# Tuning a minibinder for the phenylpropionate dioxygenase ferredoxin subunit

The target is the bacterial phenylpropionate dioxygenase ferredoxin subunit.

Target sequence: MTWIRACEIDAVDDGEATVLQRSPEPPVAVFNVGGEFFATDDTCTHDNYSLADGYIDDEVVECPLHMAKFCIRTGKVLSPPATRGLTSYPVKVEDGAVYVDV

Starting binder sequence: SRRAEAERVLREVVRENDEELRRIPPGALRRVKRIFARRARRRFGISNKEARRMFWEYYKARYLQ

Predicted complex (target, then binder):
């Protein structure tokens, strides 16, 4: 249980995302939805692609390859072709920065 | 109209970045979307939310058919 500094709050605008690169662990996507921050696995479970590049509408992200949809808040899969959800990570904002509990 | 002018700018931005949008290396979609959104807001007052939707719908129609 370790809080990692992912970004500054002003680095990610509403409806945008960034990637917390980790090694050797897989990357984490950090989303801003209406000023609230969320974190999930960055890799689409259907086809290996970054969800931070997806289309974000409210609490839903759509993968650009085959349009699988996921709930940003929970990581749950919302549509085919994906069938497995994403790991969701706790987030906190402290001193103007976003931290993710990986 | 403001929407029609923004759609013209969208087509121009996409054309200027066509090769990258076909390959979509990580970060490409975010970068090109931001270019369009900034221009649409600055020139025509189009919200970031509307610009994201316009970009996504055009991208799907052009590259994912």

All structures and binding effects here are inferred by computation, not observed in experiments.

## 1. Binder positions 30 and 49

Weaker or stronger: the binder with p.Arg30Phe and p.Lys49Glu?

Prediction: Much weaker than the starting design, which remains our reference, the best design so far.

In the reference, binder Arg30 lies against target Ala52 and Asp53 and forms a salt bridge with the latter, while binder Lys49 grazes target Asp57. The variant cannot be placed reliably on the target. Both replacements remove positive charge near an aspartate, so either could be responsible.

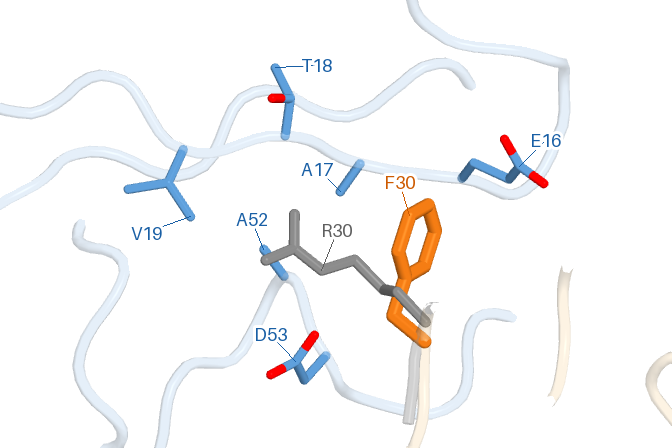
The p.Arg30Phe site near target Ala52 and Asp53, with the old side chain gray, the new one orange and target residues blue. Dashes in these pictures mark polar contacts in a single prediction; the text goes by what most predictions agree on, which may be fewer bonds.

## 2. Binder positions 5 and 56

Do p.Glu5Ala and p.Trp56Arg weaken the interaction with the target?

Prediction: Yes, the interaction weakens, and the reference stands.

Position 5 makes no lasting contact either way. Binder Trp56, in helix 3, rests on target Tyr55, Glu62 and Pro64 and hydrogen-bonds to Glu62. Arginine keeps Tyr55 and forms a salt bridge with Glu62, but loses Pro64. Despite new hydrogen bonds elsewhere, charge seems a poor substitute for the broad indole ring.

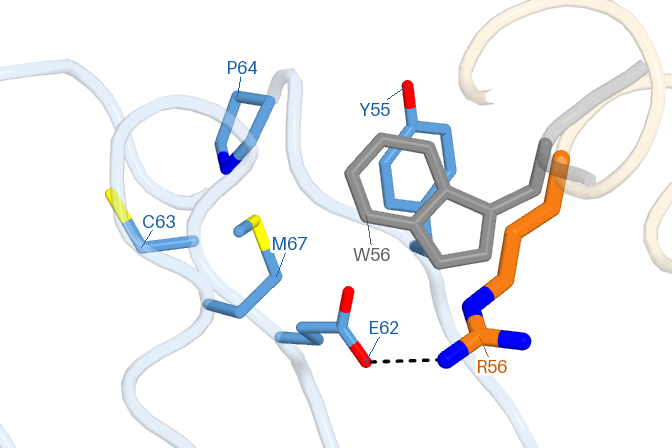
The p.Trp56Arg site with target Tyr55, Glu62 and Pro64.

## 3. Binder positions 29 and 49

How do p.Leu29His and p.Lys49Tyr change binding?

Prediction: They erode it severely, and neither is kept.

Binder Leu29, in helix 2, nestles against target Asp53 and Pro64, and its backbone hydrogen-bonds to Asp53. The variant has no dependable bound structure. Polar histidine may fit that spot badly, though the lost lysine charge near target Asp57 could also matter.

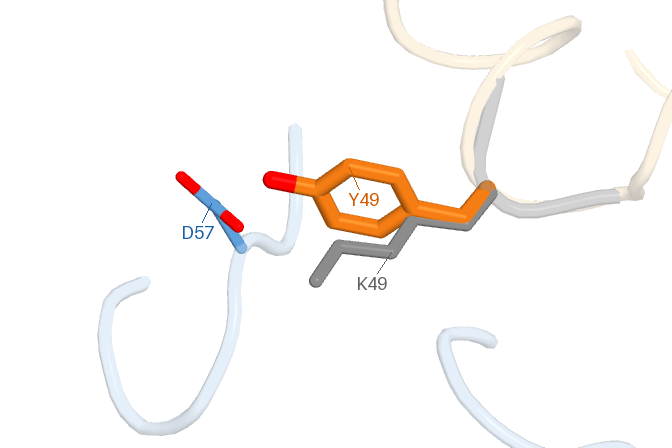
The p.Lys49Tyr site near target Asp57, with the variant overlaid on the reference pose.

## 4. Binder position 24

Would the p.Ile24Pro variant be a stronger or a weaker candidate?

Prediction: Neither; it seems about equivalent, so the reference stays.

Proline preserves both the backbone hydrogen bond and the close contact that this loop residue makes with target Tyr49. Binder Arg34 loses its snug contact with target Glu16, at no apparent cost.

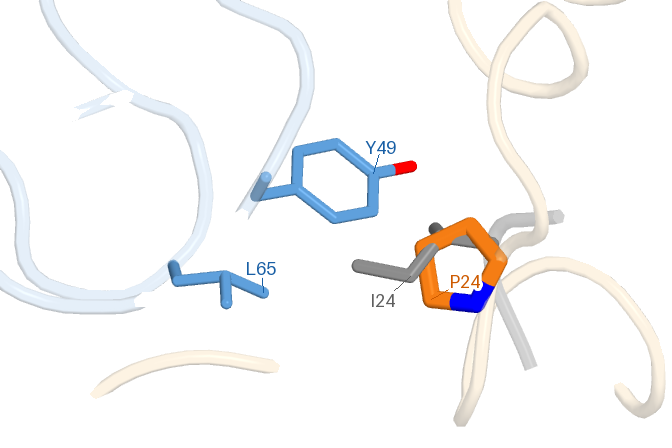
The p.Ile24Pro site with target Tyr49 and Leu65.

## 5. Binder position 34

Might the p.Arg34Lys variant be expected to bind more poorly?

Prediction: No; binding should be similar, and the reference keeps its arginine.

Binder Arg34, in helix 2, leans on target Glu16 and forms a salt bridge with it. Lysine retains only the bridge, suggesting that the extra surface contact adds little.

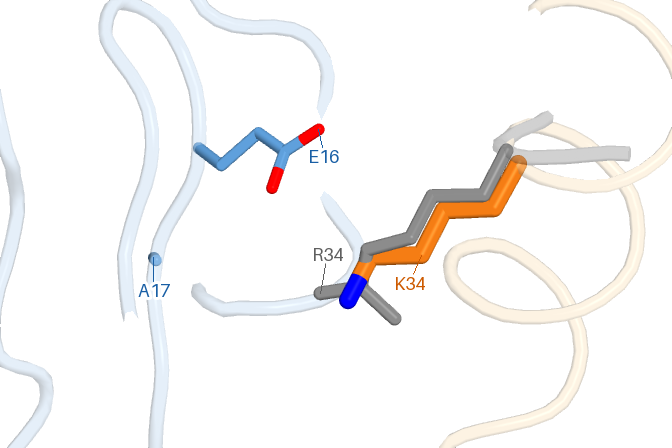
The p.Arg34Lys site with target Glu16 and Ala17.

## 6. Binder position 27

Does p.Gly27Ala make the binder stick better?

Prediction: No, it makes binding far worse, and glycine stays.

Binder Gly27 sits in the loop before helix 2, where its backbone hydrogen-bonds to target Asp53. One added methyl group leaves the model without a trustworthy binding mode. The turn may need backbone angles that favor glycine, or it may lack room for a side chain.

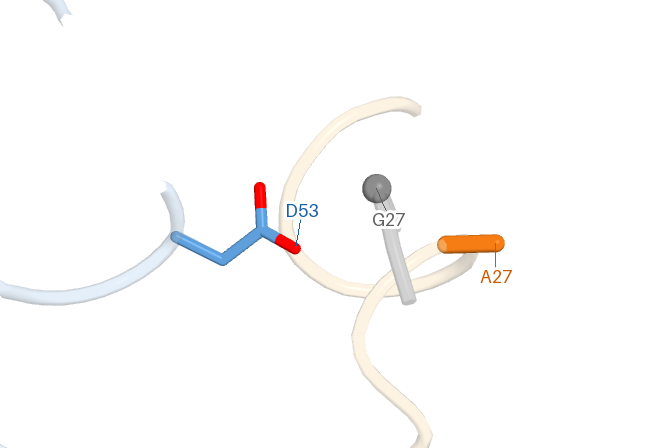
The p.Gly27Ala site beside target Asp53.

## 7. Binder position 59

Weaker or stronger: the binder with p.Tyr59Trp?

Prediction: Stronger, and this variant becomes the reference.

Binder Tyr59, in helix 3, only brushes target Pro64. The larger tryptophan settles against it, a favorable pairing of aromatic face and proline ring. Binder Trp56 loses its hydrogen bond to target Glu62 but reaches Met67, while binder Arg52 gains contact with target Tyr55 and a hydrogen bond to the Ile56 backbone.

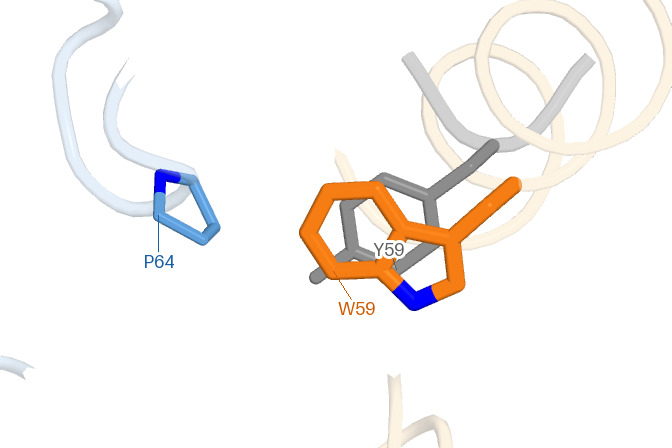
The p.Tyr59Trp site with target Pro64.

## 8. Binder position 29

Does p.Leu29Ile weaken the interaction?

Prediction: Yes, it weakens it, so leucine stays.

Both side chains touch target Asp53 and Pro64, and the isoleucine variant even restores a backbone hydrogen bond to Asp53 that the current reference lacks. These contacts do not explain the decline.

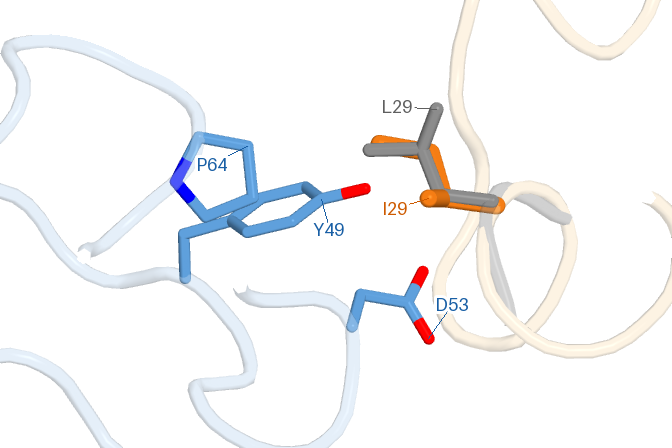
The p.Leu29Ile site with target Tyr49, Asp53 and Pro64.

## 9. Binder positions 33 and 39

What do p.Lys33Arg and p.Arg39Glu do to binding?

Prediction: They boost it, and both enter the reference.

Binder Lys33, in helix 2, skims target Gly15 and Glu16. Arginine's forked tip forms a salt bridge with Glu16 and hydrogen-bonds to the backbone of target Ala52, Asp53 and Gly54. That is the likelier source of the gain, since position 39 has no stable target contact, but the replacements are not tested separately.

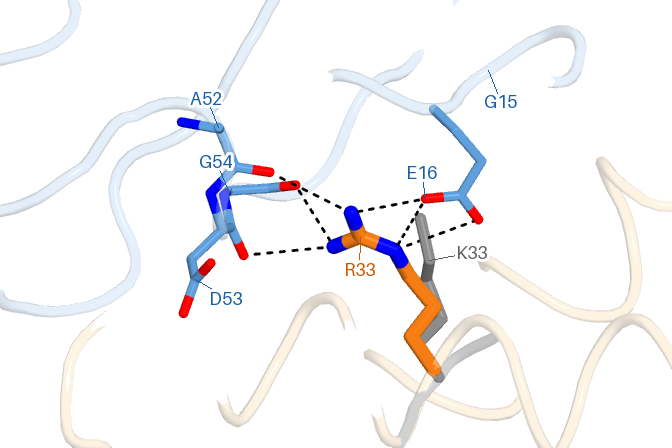
The p.Lys33Arg site with target Glu16, Ala52, Asp53 and Gly54.

## 10. Binder positions 33 and 52

Would the variant with p.Arg33Asn and p.Arg52Trp be a stronger or a weaker candidate?

Prediction: Far weaker, it seems, and the reference holds.

Short, neutral asparagine loses all of binder Arg33's steady contacts. In helix 3, tryptophan keeps binder Arg52's contact with target Tyr55, but gives up Gly15 and the hydrogen bonds to the Asp14 and Ile56 backbones. Binder Leu64 picks up target Met67, which apparently cannot offset these polar losses.

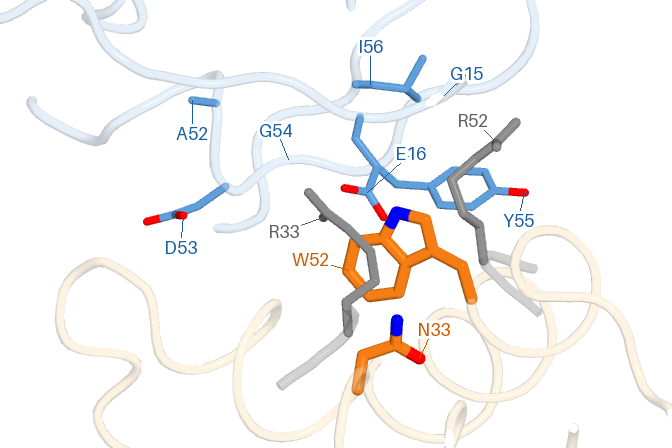
The p.Arg52Trp and p.Arg33Asn sites with target Gly15, Glu16, Asp53, Tyr55 and Ile56.

## 11. Binder position 24

On the updated reference, might p.Ile24Pro be expected to bind more poorly?

Prediction: Yes, poorer binding is expected, and isoleucine stays.

Proline keeps the backbone hydrogen bond to target Tyr49 but this time no longer nestles against that residue. Binder Ala28 also loses its backbone hydrogen bond to target Asp53. The replacement was neutral in variant 4, so its effect appears to depend on the surrounding sequence.

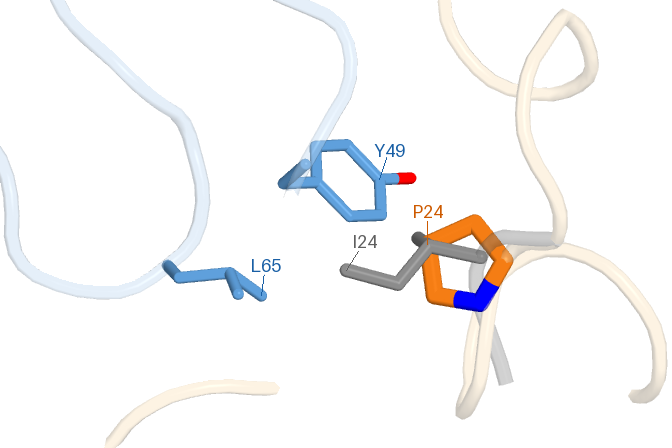
The p.Ile24Pro site with target Tyr49 and Leu65.

## 12. Binder positions 34 and 64

Do p.Arg34Met and p.Leu64Ile make the binder stick better?

Prediction: No, binding stays roughly where it was, and neither is adopted.

Binder Arg34 now only grazes target Glu16 and Ala17, and methionine likewise grazes Glu16. With binder Arg33 bridging to Glu16, the charge at 34 may be dispensable. Near the binder's C-terminus, isoleucine firms up leucine's faint contact with target Met67, without a net benefit for the pair.

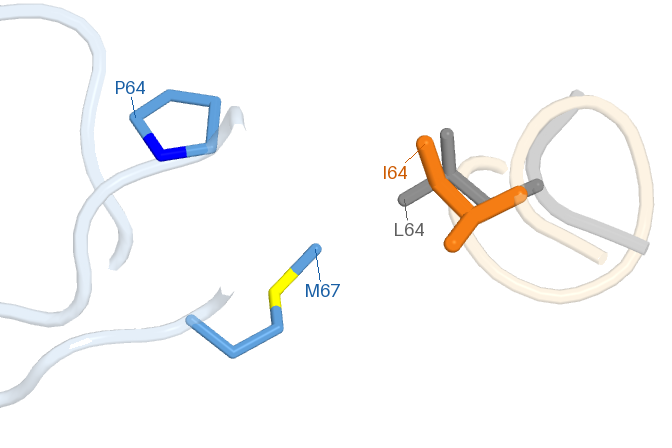
The p.Leu64Ile site with target Pro64 and Met67.

## 13. Binder positions 44 and 59

Weaker or stronger: the binder with p.Phe44Ala and p.Trp59Phe?

Prediction: Weaker, leaving the reference unchanged.

Phenylalanine at 59 scarcely reaches target Pro64, and binder Trp56 loses target Met67, undoing some gains from variant 7. Position 44 has no lasting target contact, but removing its ring could also loosen the binder's fold.

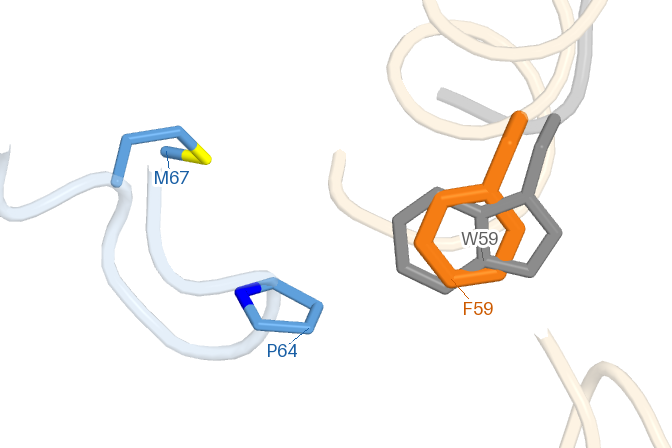
The p.Trp59Phe site with target Pro64 and Met67.

## 14. Binder positions 30 and 33

Do p.Arg30Val and p.Arg33Asn weaken the interaction?

Prediction: Yes, it weakens greatly, and both arginines stay.

Valine still touches target Asp53 but loses the salt bridge and the Ala52 contact. Asparagine again makes no steady contact, and binder Ala28 and Leu29 also let go of Asp53. Helix 2 seems to need positive charge facing this acidic surface, although the individual costs are unknown.

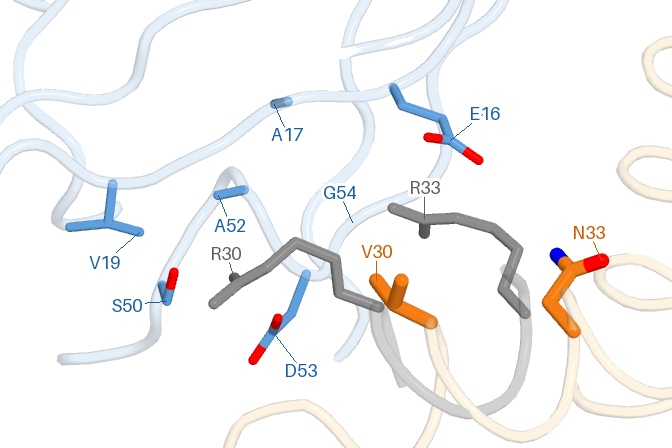
The p.Arg30Val and p.Arg33Asn sites with target Glu16, Ala52, Asp53 and Gly54.

## 15. Binder positions 24, 29 and 64

How do p.Ile24Pro, p.Leu29Ile and p.Leu64Val together change binding?

Prediction: They boost it, and all three join the reference.

Binder Pro24 keeps only its backbone hydrogen bond to target Tyr49, but binder Pro25 adds another. Binder Ile29 now touches Tyr49 as well as Asp53 and Pro64, and binder Val64 meets target Met67. Binder Arg34 bonds to the target's Ala17 backbone and Trp56 reaches its Gly54, while Arg33 loses its bonds to the target backbone.

The first two replacements each lowered predicted binding alone, in variants 11 and 8. Ile29 may now supply the Tyr49 contact that Pro24 gives up, though Val64 could also account for the gain.

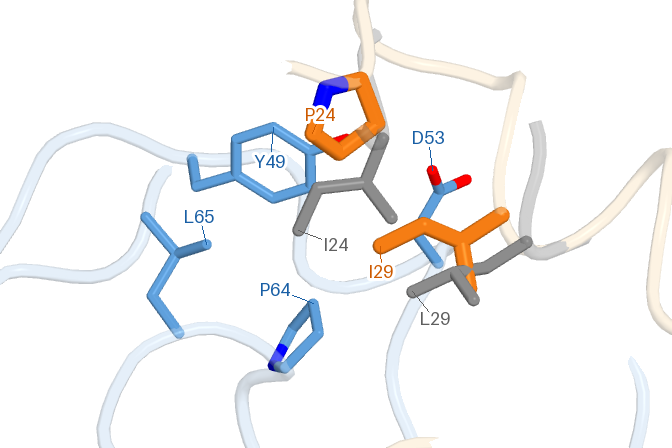
The p.Leu29Ile and p.Ile24Pro sites with target Tyr49, Asp53 and Pro64.

## 16. Binder positions 29, 59 and 64

Would the variant with p.Ile29Thr, p.Trp59Tyr and p.Val64Ile be a stronger or a weaker candidate?

Prediction: Much weaker, it seems, so none is kept.

Threonine hydrogen-bonds to the target's Asp53 backbone but abandons isoleucine's close fit with Tyr49, Asp53 and Pro64. Binder Trp59 both covers target Pro64 and hydrogen-bonds to its backbone, whereas tyrosine hardly reaches it. Binder Arg34 and Arg52 lose contacts too. Position 64 still meets target Met67, so the other replacements are likelier causes.

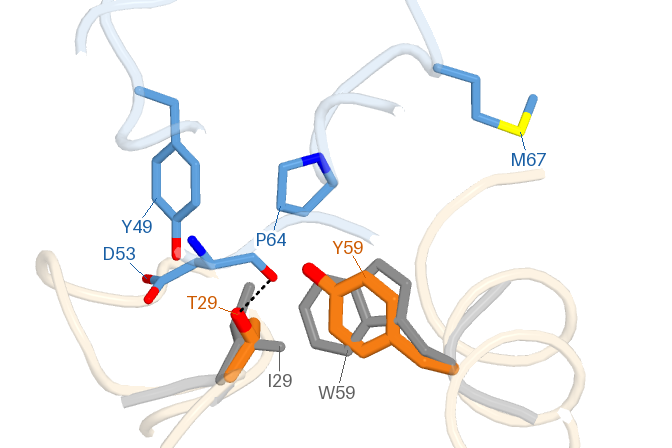
The p.Ile29Thr and p.Trp59Tyr sites with target Tyr49, Asp53, Pro64 and Met67.

## 17. Binder position 59

Might the p.Trp59Ile variant be expected to bind more poorly?

Prediction: Yes, far poorer binding is expected, and tryptophan stays.

Isoleucine makes no lasting target contact, losing both the fit against target Pro64 and the hydrogen bond to its backbone. Binder Trp56 slips off target Gly54, although binder Arg33 regains a bond there. Hydrophobicity alone seems insufficient without the indole's reach and NH group.

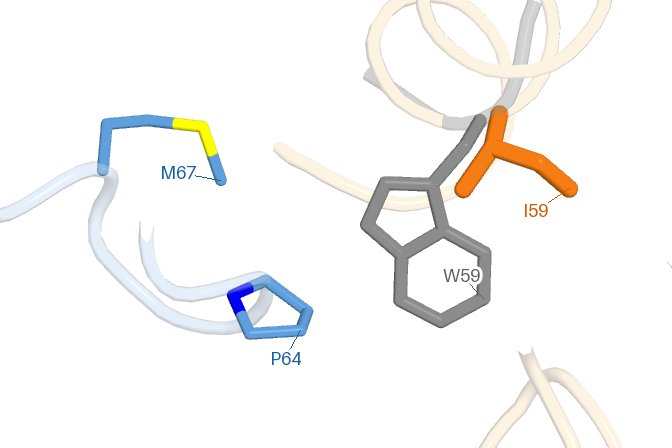
The p.Trp59Ile site with target Pro64 and Met67.

## What this target wants from a binder

The best design is variant 15, carrying p.Ile24Pro, p.Leu29Ile, p.Lys33Arg, p.Arg39Glu, p.Tyr59Trp and p.Leu64Val. It is predicted to bind far better than the starting design, with a confidently modelled interface.

Final binder sequence: SRRAEAERVLREVVRENDEELRRPPPGAIRRVRRIFAREARRRFGISNKEARRMFWEYWKARYVQ

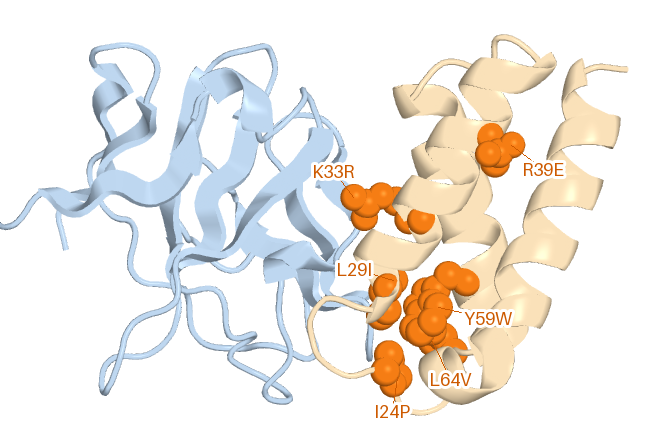
The final complex, with the target pale blue, the binder pale orange and side chains that differ from the start as orange spheres.

The predictions favor large aromatic rings around target Pro64. Binder Trp59 has the clearest support, while Trp56 spreads across target Gly54, Tyr55, Glu62 to Pro64, and Met67. Binder Lys60 and Val64 also meet Met67.

They also favor arginines facing the target's acidic groups and exposed backbone: binder Arg30 at Asp53, Arg33 at Glu16, and Arg52 at the Asp14 and Ile56 backbones. This evidence comes from paired replacements, and position 34 appears more forgiving.

At target Tyr49 and Asp53, the favored arrangement is a binder loop that hydrogen-bonds through its backbone, with glycine at 27 and an aliphatic side chain at 29. Pro24 and Ile29 are favored only in combination, alongside Val64.

The predictions argue against even a small side chain at 27, polar residues at 29, losing the key arginines, and giving up either tryptophan.